Designing a minibinder against ATP synthase subunit delta

A lone tyrosine sits among the leucines, arginines and lysines of a mostly helical site on ATP synthase subunit delta from a Magnetococcales bacterium. Facing it is a helical minibinder of 63 residues.

Target sequence: MHSSTLAKRYASALADLAQDRSLLQKIGEDLRGFLSVLAATPEWRALVNNPTISREKQSKVVDVFLAKVETDPLTISFLKLLIQKRRMILIDDVVTAYTRIEEEHSGVITVRVSAPKPLIKAHEERLIKTLSTSTGKEVHLDFELDPELLGGMIVRIGSVMMDYSVRGQLNRLKAQLRG

Starting binder: RAAADDDDDDDDALAAMAGAGSPELMRRIRRLMRALDRAEDDDDEATRRLIRELIELFQRLQQ

This is the structural model for those sequences.
């Protein structure tokens, strides 16, 4: 629990600086590129997360990889701070939180929709329009089929879930009757 | 020995970043790092301010 909250604080601080310098997108690209390097080099990921490895050695490894890529000095300084604080283990959560901040500033949100059948295009367009009007943002749908739903749909926006399924409605009614 | 290694490791890593010519910057960074240790769990606004300031100081070390 502490790691998610702390990761958000690191991401917010970086985003504040990046936004002030009109680099919000560039820094986000740098961070995601760094994660791609970690995914391609599992032993490196283990090294930077291992507290028995010196911070100096971890820092030098980061220098070698980032020197081969056009990485903004702001990103480099941020990663060095994570190394000094032994917080590199947070990097996945930090990048996730930073990306969410980027989305909030871009005026675009991704909405996940689960339904038992594919939406026809007219219904998809209506849903996008309704959500865009409600949120004031451009909406991209990420659709998932879930045959276990009895009917209706489940809509997720960030951490908020709206359960419009028939099963969800029946469960809520059952809870009210016991209440 | 583990605690001593960790403390020595911190000084060595920061010194490697800074080079020989920035003792005042190093002292300020160490001060802010300790303040961040104290604030990280409890004070959201202070934590974010300290992180921003440290990032900027680290960037000066690289120049």
């Amino acid at each position: 629990m502490h790691s998610s909250t702390l990761a958000k604080r690191y991401a917010s601080a970086l985003a504040d600086l990046a936004q002030d310098r009109s680099l919000l997108q560039k820094i986000g690209e740098d961070l995601r590129g760094f994660l791609s390097v970690l995914a391609a080099t599992p032993e490196w990921r283990a090294l930077v997360n291992n507290p028995t490895i010196s911070r100096e050695k971890q820092s030098k490894v980061v220098d070698v990889f980032l020197a081969k890529v056009e990485t903004d000095p702001l990103t480099i300084s941020f990663l060095k701070l994570l190394i000094q604080k032994r917080r590199m283990i947070l990097i996945d959560d930090v990048v996730t939180a930073y990306t969410r901040i980027e989305e909030e500033h871009s005026g675009v949100i991704t909405v996940r929709v689960s339904a038992p059948k594919p939406l026809i295009k007219a219904h998809e367009e209506r849903l996008i329009k309704t959500l865009s009007t409600s949120t004031g943002k451009e909406v991209h749908l990420d659709f998932e089929l879930d045959p276990e739903l009895l009917g209706g749909m489940i809509v997720r926006i960030g951490s908020v879930m709206m359960d419009y399924s028939v099963r969800g409605q029946l469960n809520r009614l059952k809870a009210q009757l016991r209440g | 020995r583990a605690a001593a290694d960790d403390d020595d490791d911190d000084d060595d890593a920061l010194a490697a970043m800074a080079g020989a010519g920035s003792p005042e910057l190093m002292r300020r960074i160490r001060r802010l790092m300790r303040a961040l240790d104290r604030a990280e769990d409890d004070d959201d606004e202070a934590t974010r301010r300290l992180i921003r300031e440290l990032i900027e100081l680290f960037q000066r070390l690289q120049q």

Every structure and binding effect here is computed, not measured. Each round mutates the current lead, initially the starting binder, and is compared with it.

Problem: What happens with tyrosine in place of Ile55 and methionine in place of Gln59, both in the binder's third helix?

Solution: The variant ranks far lower, with no reliable bound structure. In the lead, Ile55 nestles against the target's Leu14, Leu17 and Phe78, while Gln59 hydrogen bonds to the target's Arg21 and the backbone of Ser77. Tyrosine may be too bulky, and methionine cannot replace glutamine's polar bonds, but either mutation could be responsible. Both are dropped.

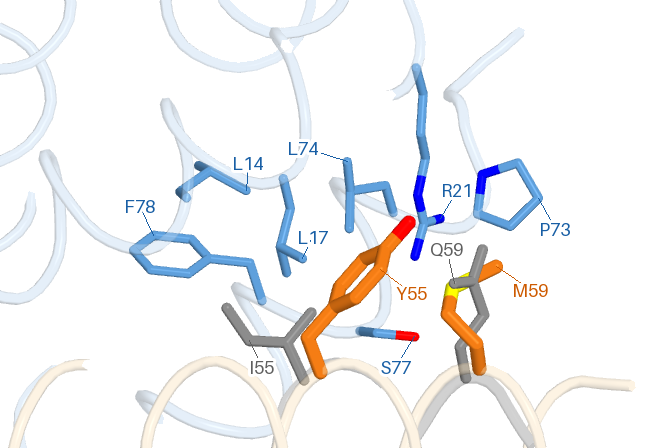
Tyr55 and Met59 laid onto the earlier pose near the target's Leu14, Leu17, Arg21 and Phe78, with old side chains gray, new ones orange and target residues blue. Only one of the repeated predictions is pictured each time, with dashes for its possible hydrogen bonds; only those that persist from model to model count as bonds in the text.

Problem: How does the binder fare with tyrosine in place of Met17, in its first helix?

Solution: Predicted binding is about the same. Methionine rests against the target's Lys80, and tyrosine reaches Gln84 as well. Nearby binder aspartates lose some packing around the target's Ser54 and Arg55, which may offset the gain. Met17 stays.

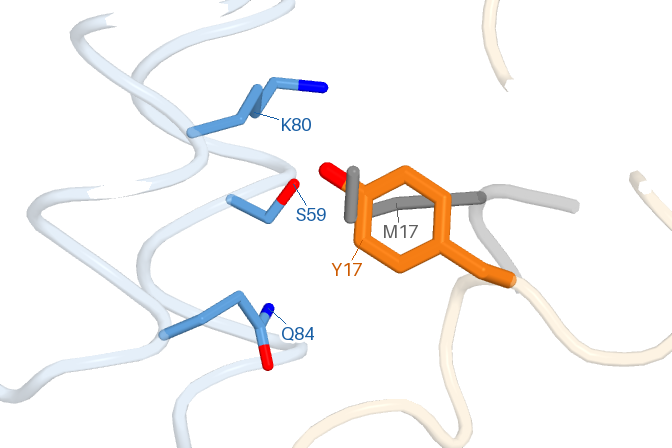
Tyrosine in place of Met17, beside the target's Lys80 and Gln84.

Problem: What does tryptophan in place of Asp10 do in the same helix?

Solution: The ranking holds level. Aspartate forms a salt bridge with the target's Arg55. Tryptophan gives that up but lies against both Arg55 and Gln84, while the binder's Leu14 loses touch with Gln84. Trading charge pairing for packing appears to break even here, and the lead is unchanged.

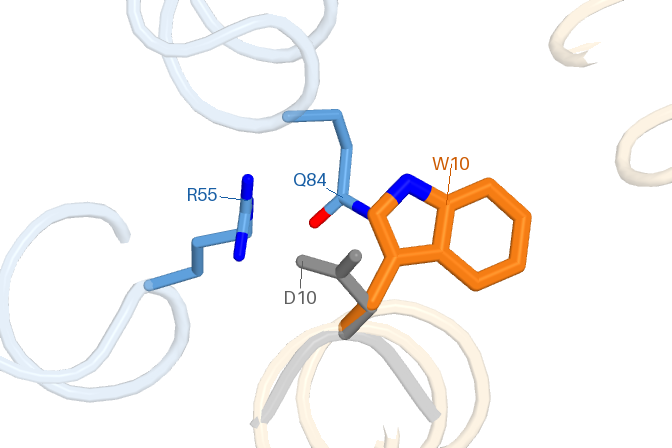
Tryptophan in place of Asp10, with the target's Arg55 and Gln84.

Problem: What follows from serine in place of Glu40, in the binder's second helix, and leucine in place of Asp44, in its third?

Solution: Predicted binding is weaker. Glu40 touches the target's Leu6, hydrogen bonds to Tyr10 and pairs with Arg87, whereas the short serine holds no lasting contact. Leucine still leans on the target's Arg9 but lacks the salt bridge of Asp44. Removing acids from this basic patch probably explains the decline, though their shares cannot be separated. Neither mutation is kept.

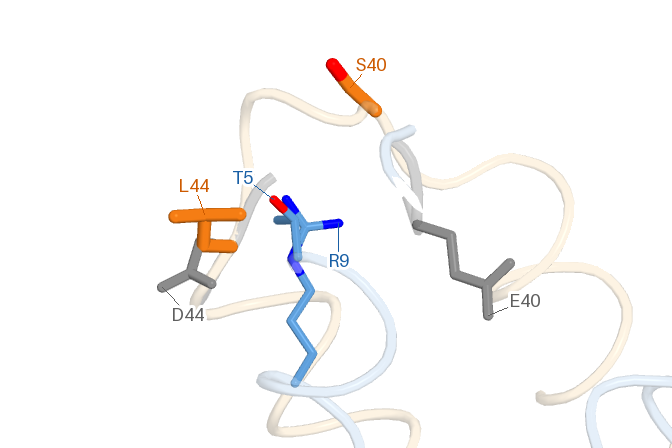
Ser40 and Leu44 near the target's Thr5 and Arg9, with the old binder laid onto the new pose.

Problem: What is the effect of aspartate in place of Leu54, in the binder's third helix?

Solution: The predicted effect is strongly negative, and no trustworthy pose emerges. Leu54 meets the target's Leu81 in a hydrophobic contact. Aspartate would probably have to shed water there without a charged partner to compensate, a cost even on a target rich in positive charge. Leucine remains.

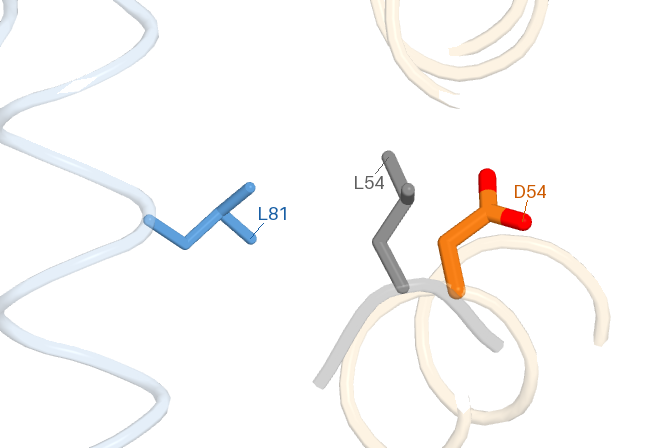
Aspartate in place of Leu54, with the target's Leu81.

Problem: How do methionine in place of Phe58 and arginine in place of Gln62 play out near the binder's C-terminus?

Solution: The pair ranks about even with the current lead. Phenylalanine covers the target's Ser77, Lys80, Leu81 and Gln84, while methionine retains only Lys80 and Leu81. Arginine exchanges glutamine's hydrogen bond to the target's Ser77 for packing on Ile76, bringing its positive charge close to Lys80. Gains and losses may cancel, and the pair is set aside.

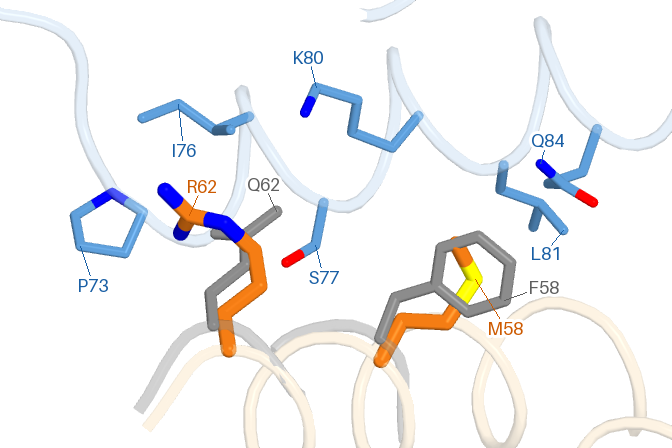
Met58 and Arg62 facing the target's Ile76, Ser77, Lys80 and Leu81.

Problem: What comes of threonine in place of Met33, in the binder's second helix?

Solution: The design ranks much lower, and its placement on the target becomes uncertain. Met33 lies along the target's Gln84 and Lys85. Threonine is shorter, more polar and less suited to a helix, so it may fail to fill that space or may unsettle the binder itself. Methionine is retained.

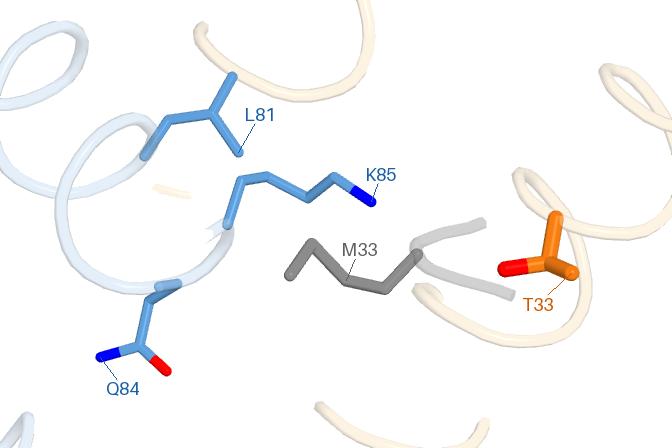
Threonine in place of Met33, laid onto the earlier pose by the target's Leu81, Gln84 and Lys85.

Problem: Does leucine in place of Ile51, in the binder's third helix, make a difference?

Solution: Predicted binding is essentially unchanged. Both isomers sit against the target's Tyr10 and Ala13, suggesting that this spot accepts a medium hydrophobic side chain with either branching pattern. The lead keeps Ile51.

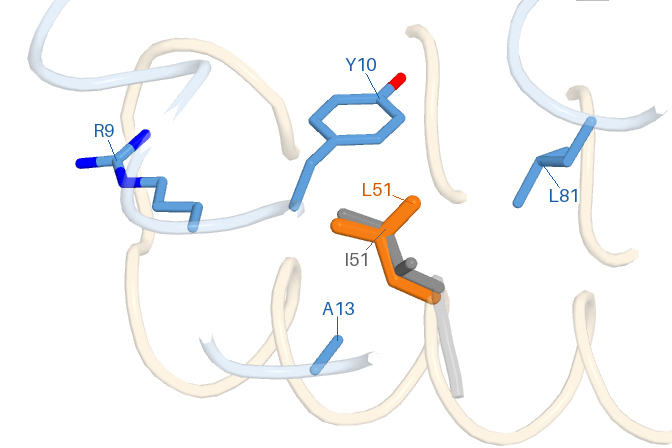
Leucine in place of Ile51, near the target's Arg9, Tyr10 and Ala13.

Problem: What about tryptophan in place of Leu14, in the binder's first helix, with valine in place of Ala39, in its second?

Solution: The predicted effect is neutral. Leucine contacts the target's Gln84, which the larger tryptophan only grazes. Alanine just brushes the target's Arg9, and valine finds no steady partner. The added bulk seems to bring no useful packing, and neither mutation carries forward.

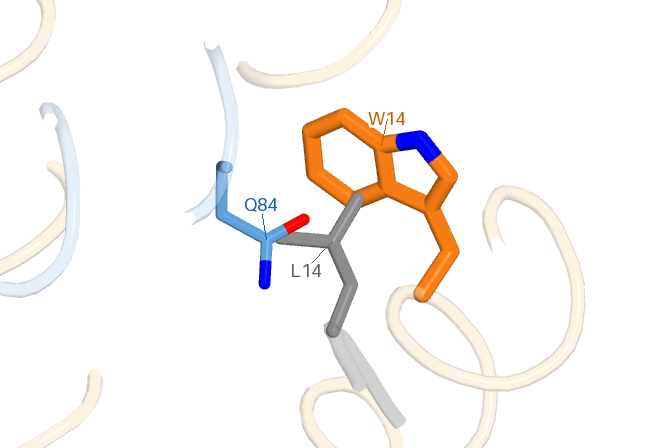
Tryptophan in place of the binder's Leu14, with the target's Gln84.

Problem: How does leucine in place of Met33 compare?

Solution: It ranks alongside the current lead. Leucine preserves methionine's contacts with the target's Gln84 and Lys85. Taken with the threonine result, this suggests the position needs a sizeable nonpolar side chain that suits a helix, with no special need for sulfur. Met33 stays.

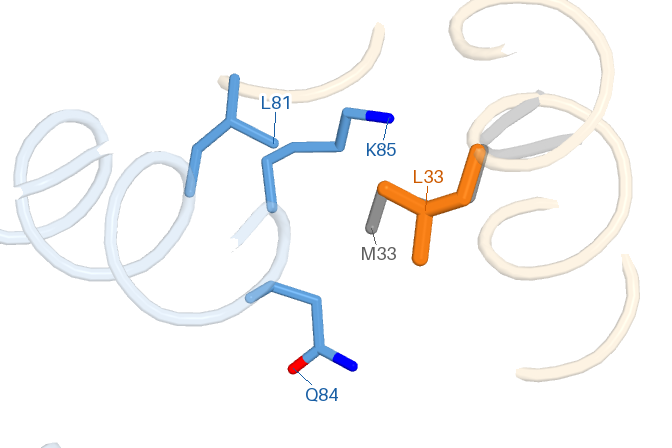
Leucine in place of Met33, beside the target's Leu81, Gln84 and Lys85.

Problem: What happens with serine in place of Thr47 and methionine in place of Gln62, both in the binder's third helix?

Solution: Predicted binding is stronger. Methionine gives up the hydrogen bond to the target's Ser77 and spreads across Ile76, Ser77 and Lys80. Serine touches the target's Arg9 more lightly than threonine does, while the binder's Ile51 gains contact with that arginine. Broader packing without an added positive charge is a plausible reason, but neither mutation is tested alone. Both enter the new lead.

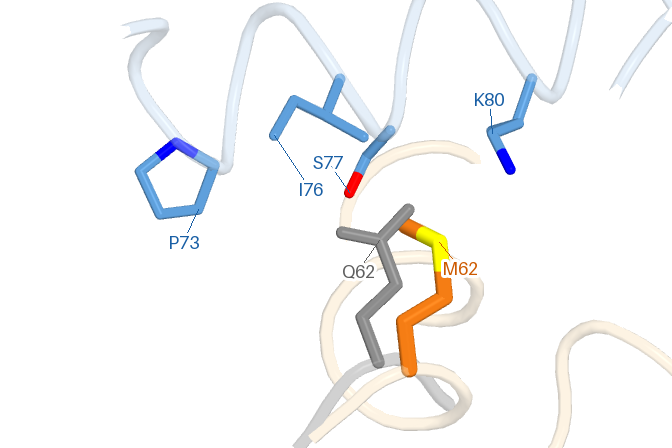
Methionine in place of Gln62, with the target's Pro73, Ile76, Ser77 and Lys80.

Problem: With Ser47 and Met62 present, what does tryptophan in place of Asp10 do?

Solution: This variant ranks higher. Tryptophan again trades the salt bridge to the target's Arg55 for packing on Arg55 and Gln84, and now also hydrogen bonds to Gln84. Elsewhere, the binder's Glu40 gains a salt bridge to the target's Lys85. These additions may account for the gain, although the contacts do not reveal why the same mutation behaves differently in this background. Trp10 joins the current lead.

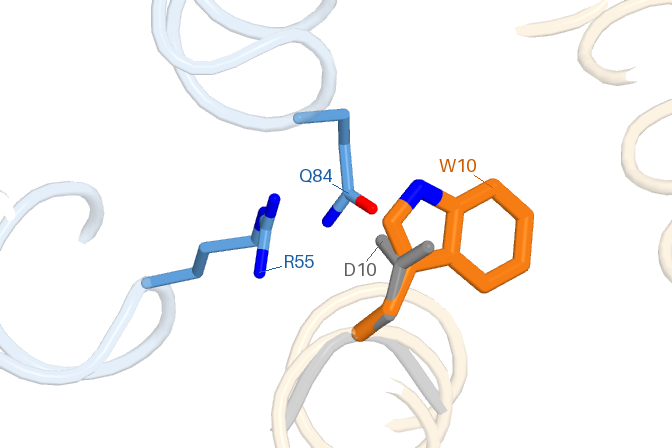
Tryptophan in place of Asp10 in the updated binder, next to the target's Arg55 and Gln84.

Problem: What is the result of alanine in place of Asp5, near the binder's N-terminus?

Solution: The ranking barely moves. Neither residue makes a lasting contact with the target, so this particular charge appears dispensable. The mutation is not adopted.

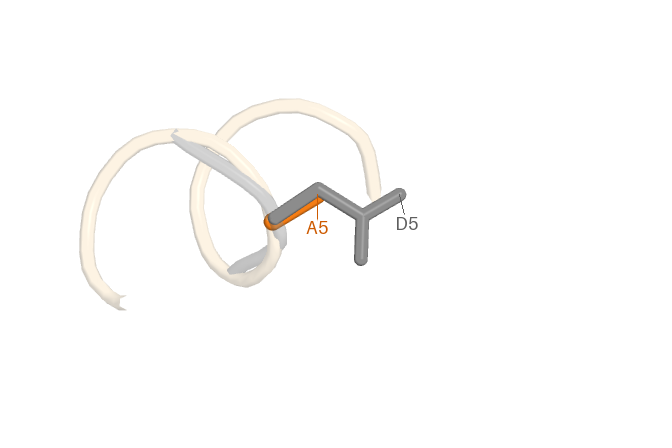
Alanine in place of Asp5, with no target residue close enough to draw.

Problem: How does serine in place of Ala13 fare in the binder's first helix?

Solution: Predicted binding stays much as it is. Alanine tucks against the target's Arg55 and Glu56. Serine keeps Arg55, loses Glu56 and hydrogen bonds to Gln84. Either small residue seems to fit, and a new hydrogen bond need not bring a net gain. Alanine remains.

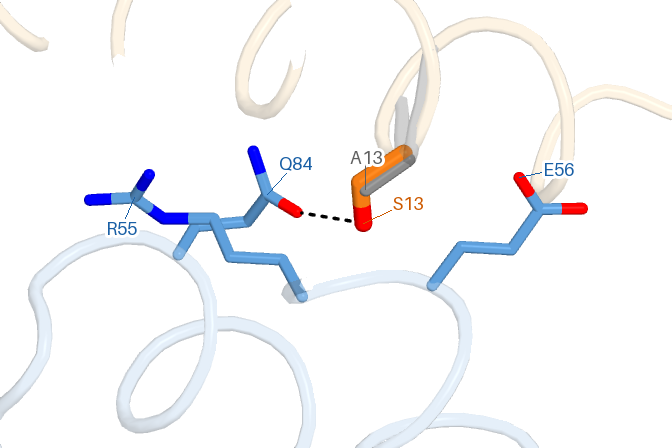
Serine in place of the binder's Ala13, near the target's Arg55, Glu56 and Gln84.

Problem: What follows from isoleucine in place of both Glu56 and Phe58, in the binder's third helix?

Solution: The overall predicted effect is negligible. Ile56 still contacts the target's Leu17 but loses glutamate's salt bridge to Arg21. Ile58 holds the target's Ser77 and Leu81 while releasing Lys80 and Gln84. The contacts do not explain why these losses cost so little. The lead is unchanged.

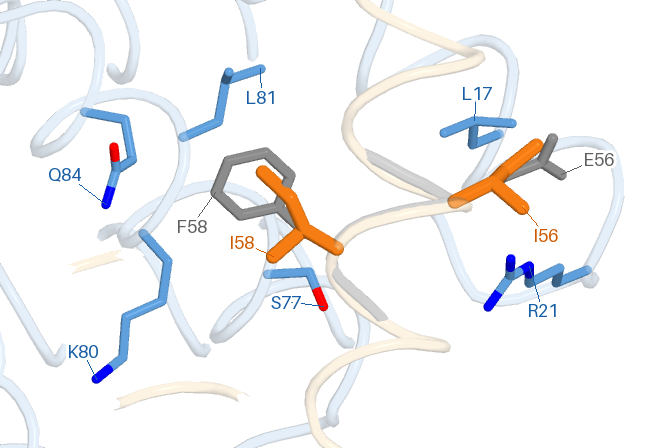
Ile56 and Ile58 with the target's Leu17, Arg21, Ser77 and Leu81.

Problem: And what of lysine in place of Arg52, together with isoleucine in place of Phe58?

Solution: The variant ranks about the same. Lysine reproduces arginine's packing on the target's Ala13, Asp16 and Leu17, along with the salt bridge to Asp16, so either long, positive side chain seems suitable. Ile58 again keeps only the target's Ser77 and Leu81. Neither mutation is taken up.

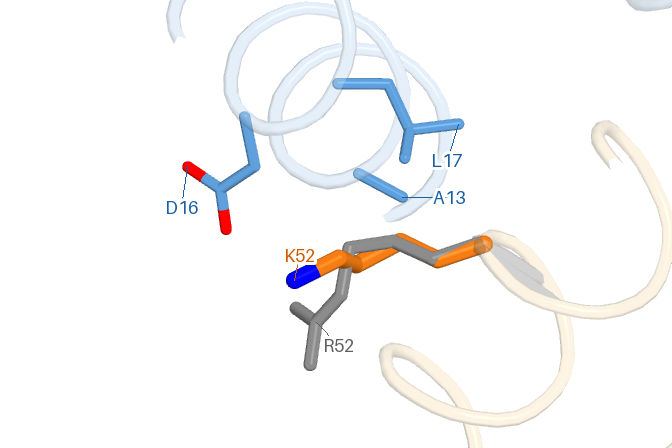
Lysine in place of Arg52, with the target's Ala13, Asp16 and Leu17.

The best design overall carries Trp10, Ser47 and Met62. It ranks higher than the starting binder, and its interface is predicted with confidence.

Final binder: RAAADDDDDWDDALAAMAGAGSPELMRRIRRLMRALDRAEDDDDEASRRLIRELIELFQRLMQ

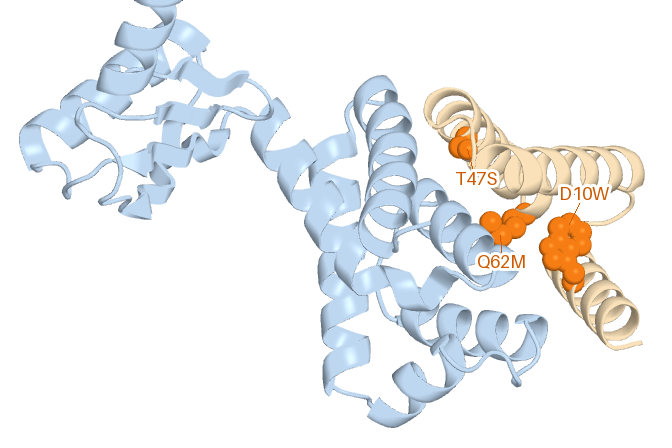
The final complex, with the target pale blue, the binder pale orange and side chains that differ from the start as orange spheres.

The predictions favor a hydrophobic center on the binder's third helix. Binder residues Ile51, Leu54, Ile55 and Phe58 cover the target's Tyr10, Leu14, Leu17, Phe78 and Leu81. Position 51 also accepts leucine, and position 58 tolerates methionine or isoleucine in the pairs tested. On the second helix, position 33 suits methionine or leucine.

Around that center, the predictions favor complementary charges: the binder's Glu40 and Asp44 facing the target's Arg87, Lys85 and Arg9, and arginine or lysine at binder position 52 facing the target's Asp16. At the edges, they favor methionine at 62 together with serine at 47 and, with those present, tryptophan at 10 against the target's Arg55 and Gln84.

The changes they disfavor are aspartate at binder position 54, threonine at 33, removing the acids at 40 and 44 together, and combining tyrosine at 55 with methionine at 59.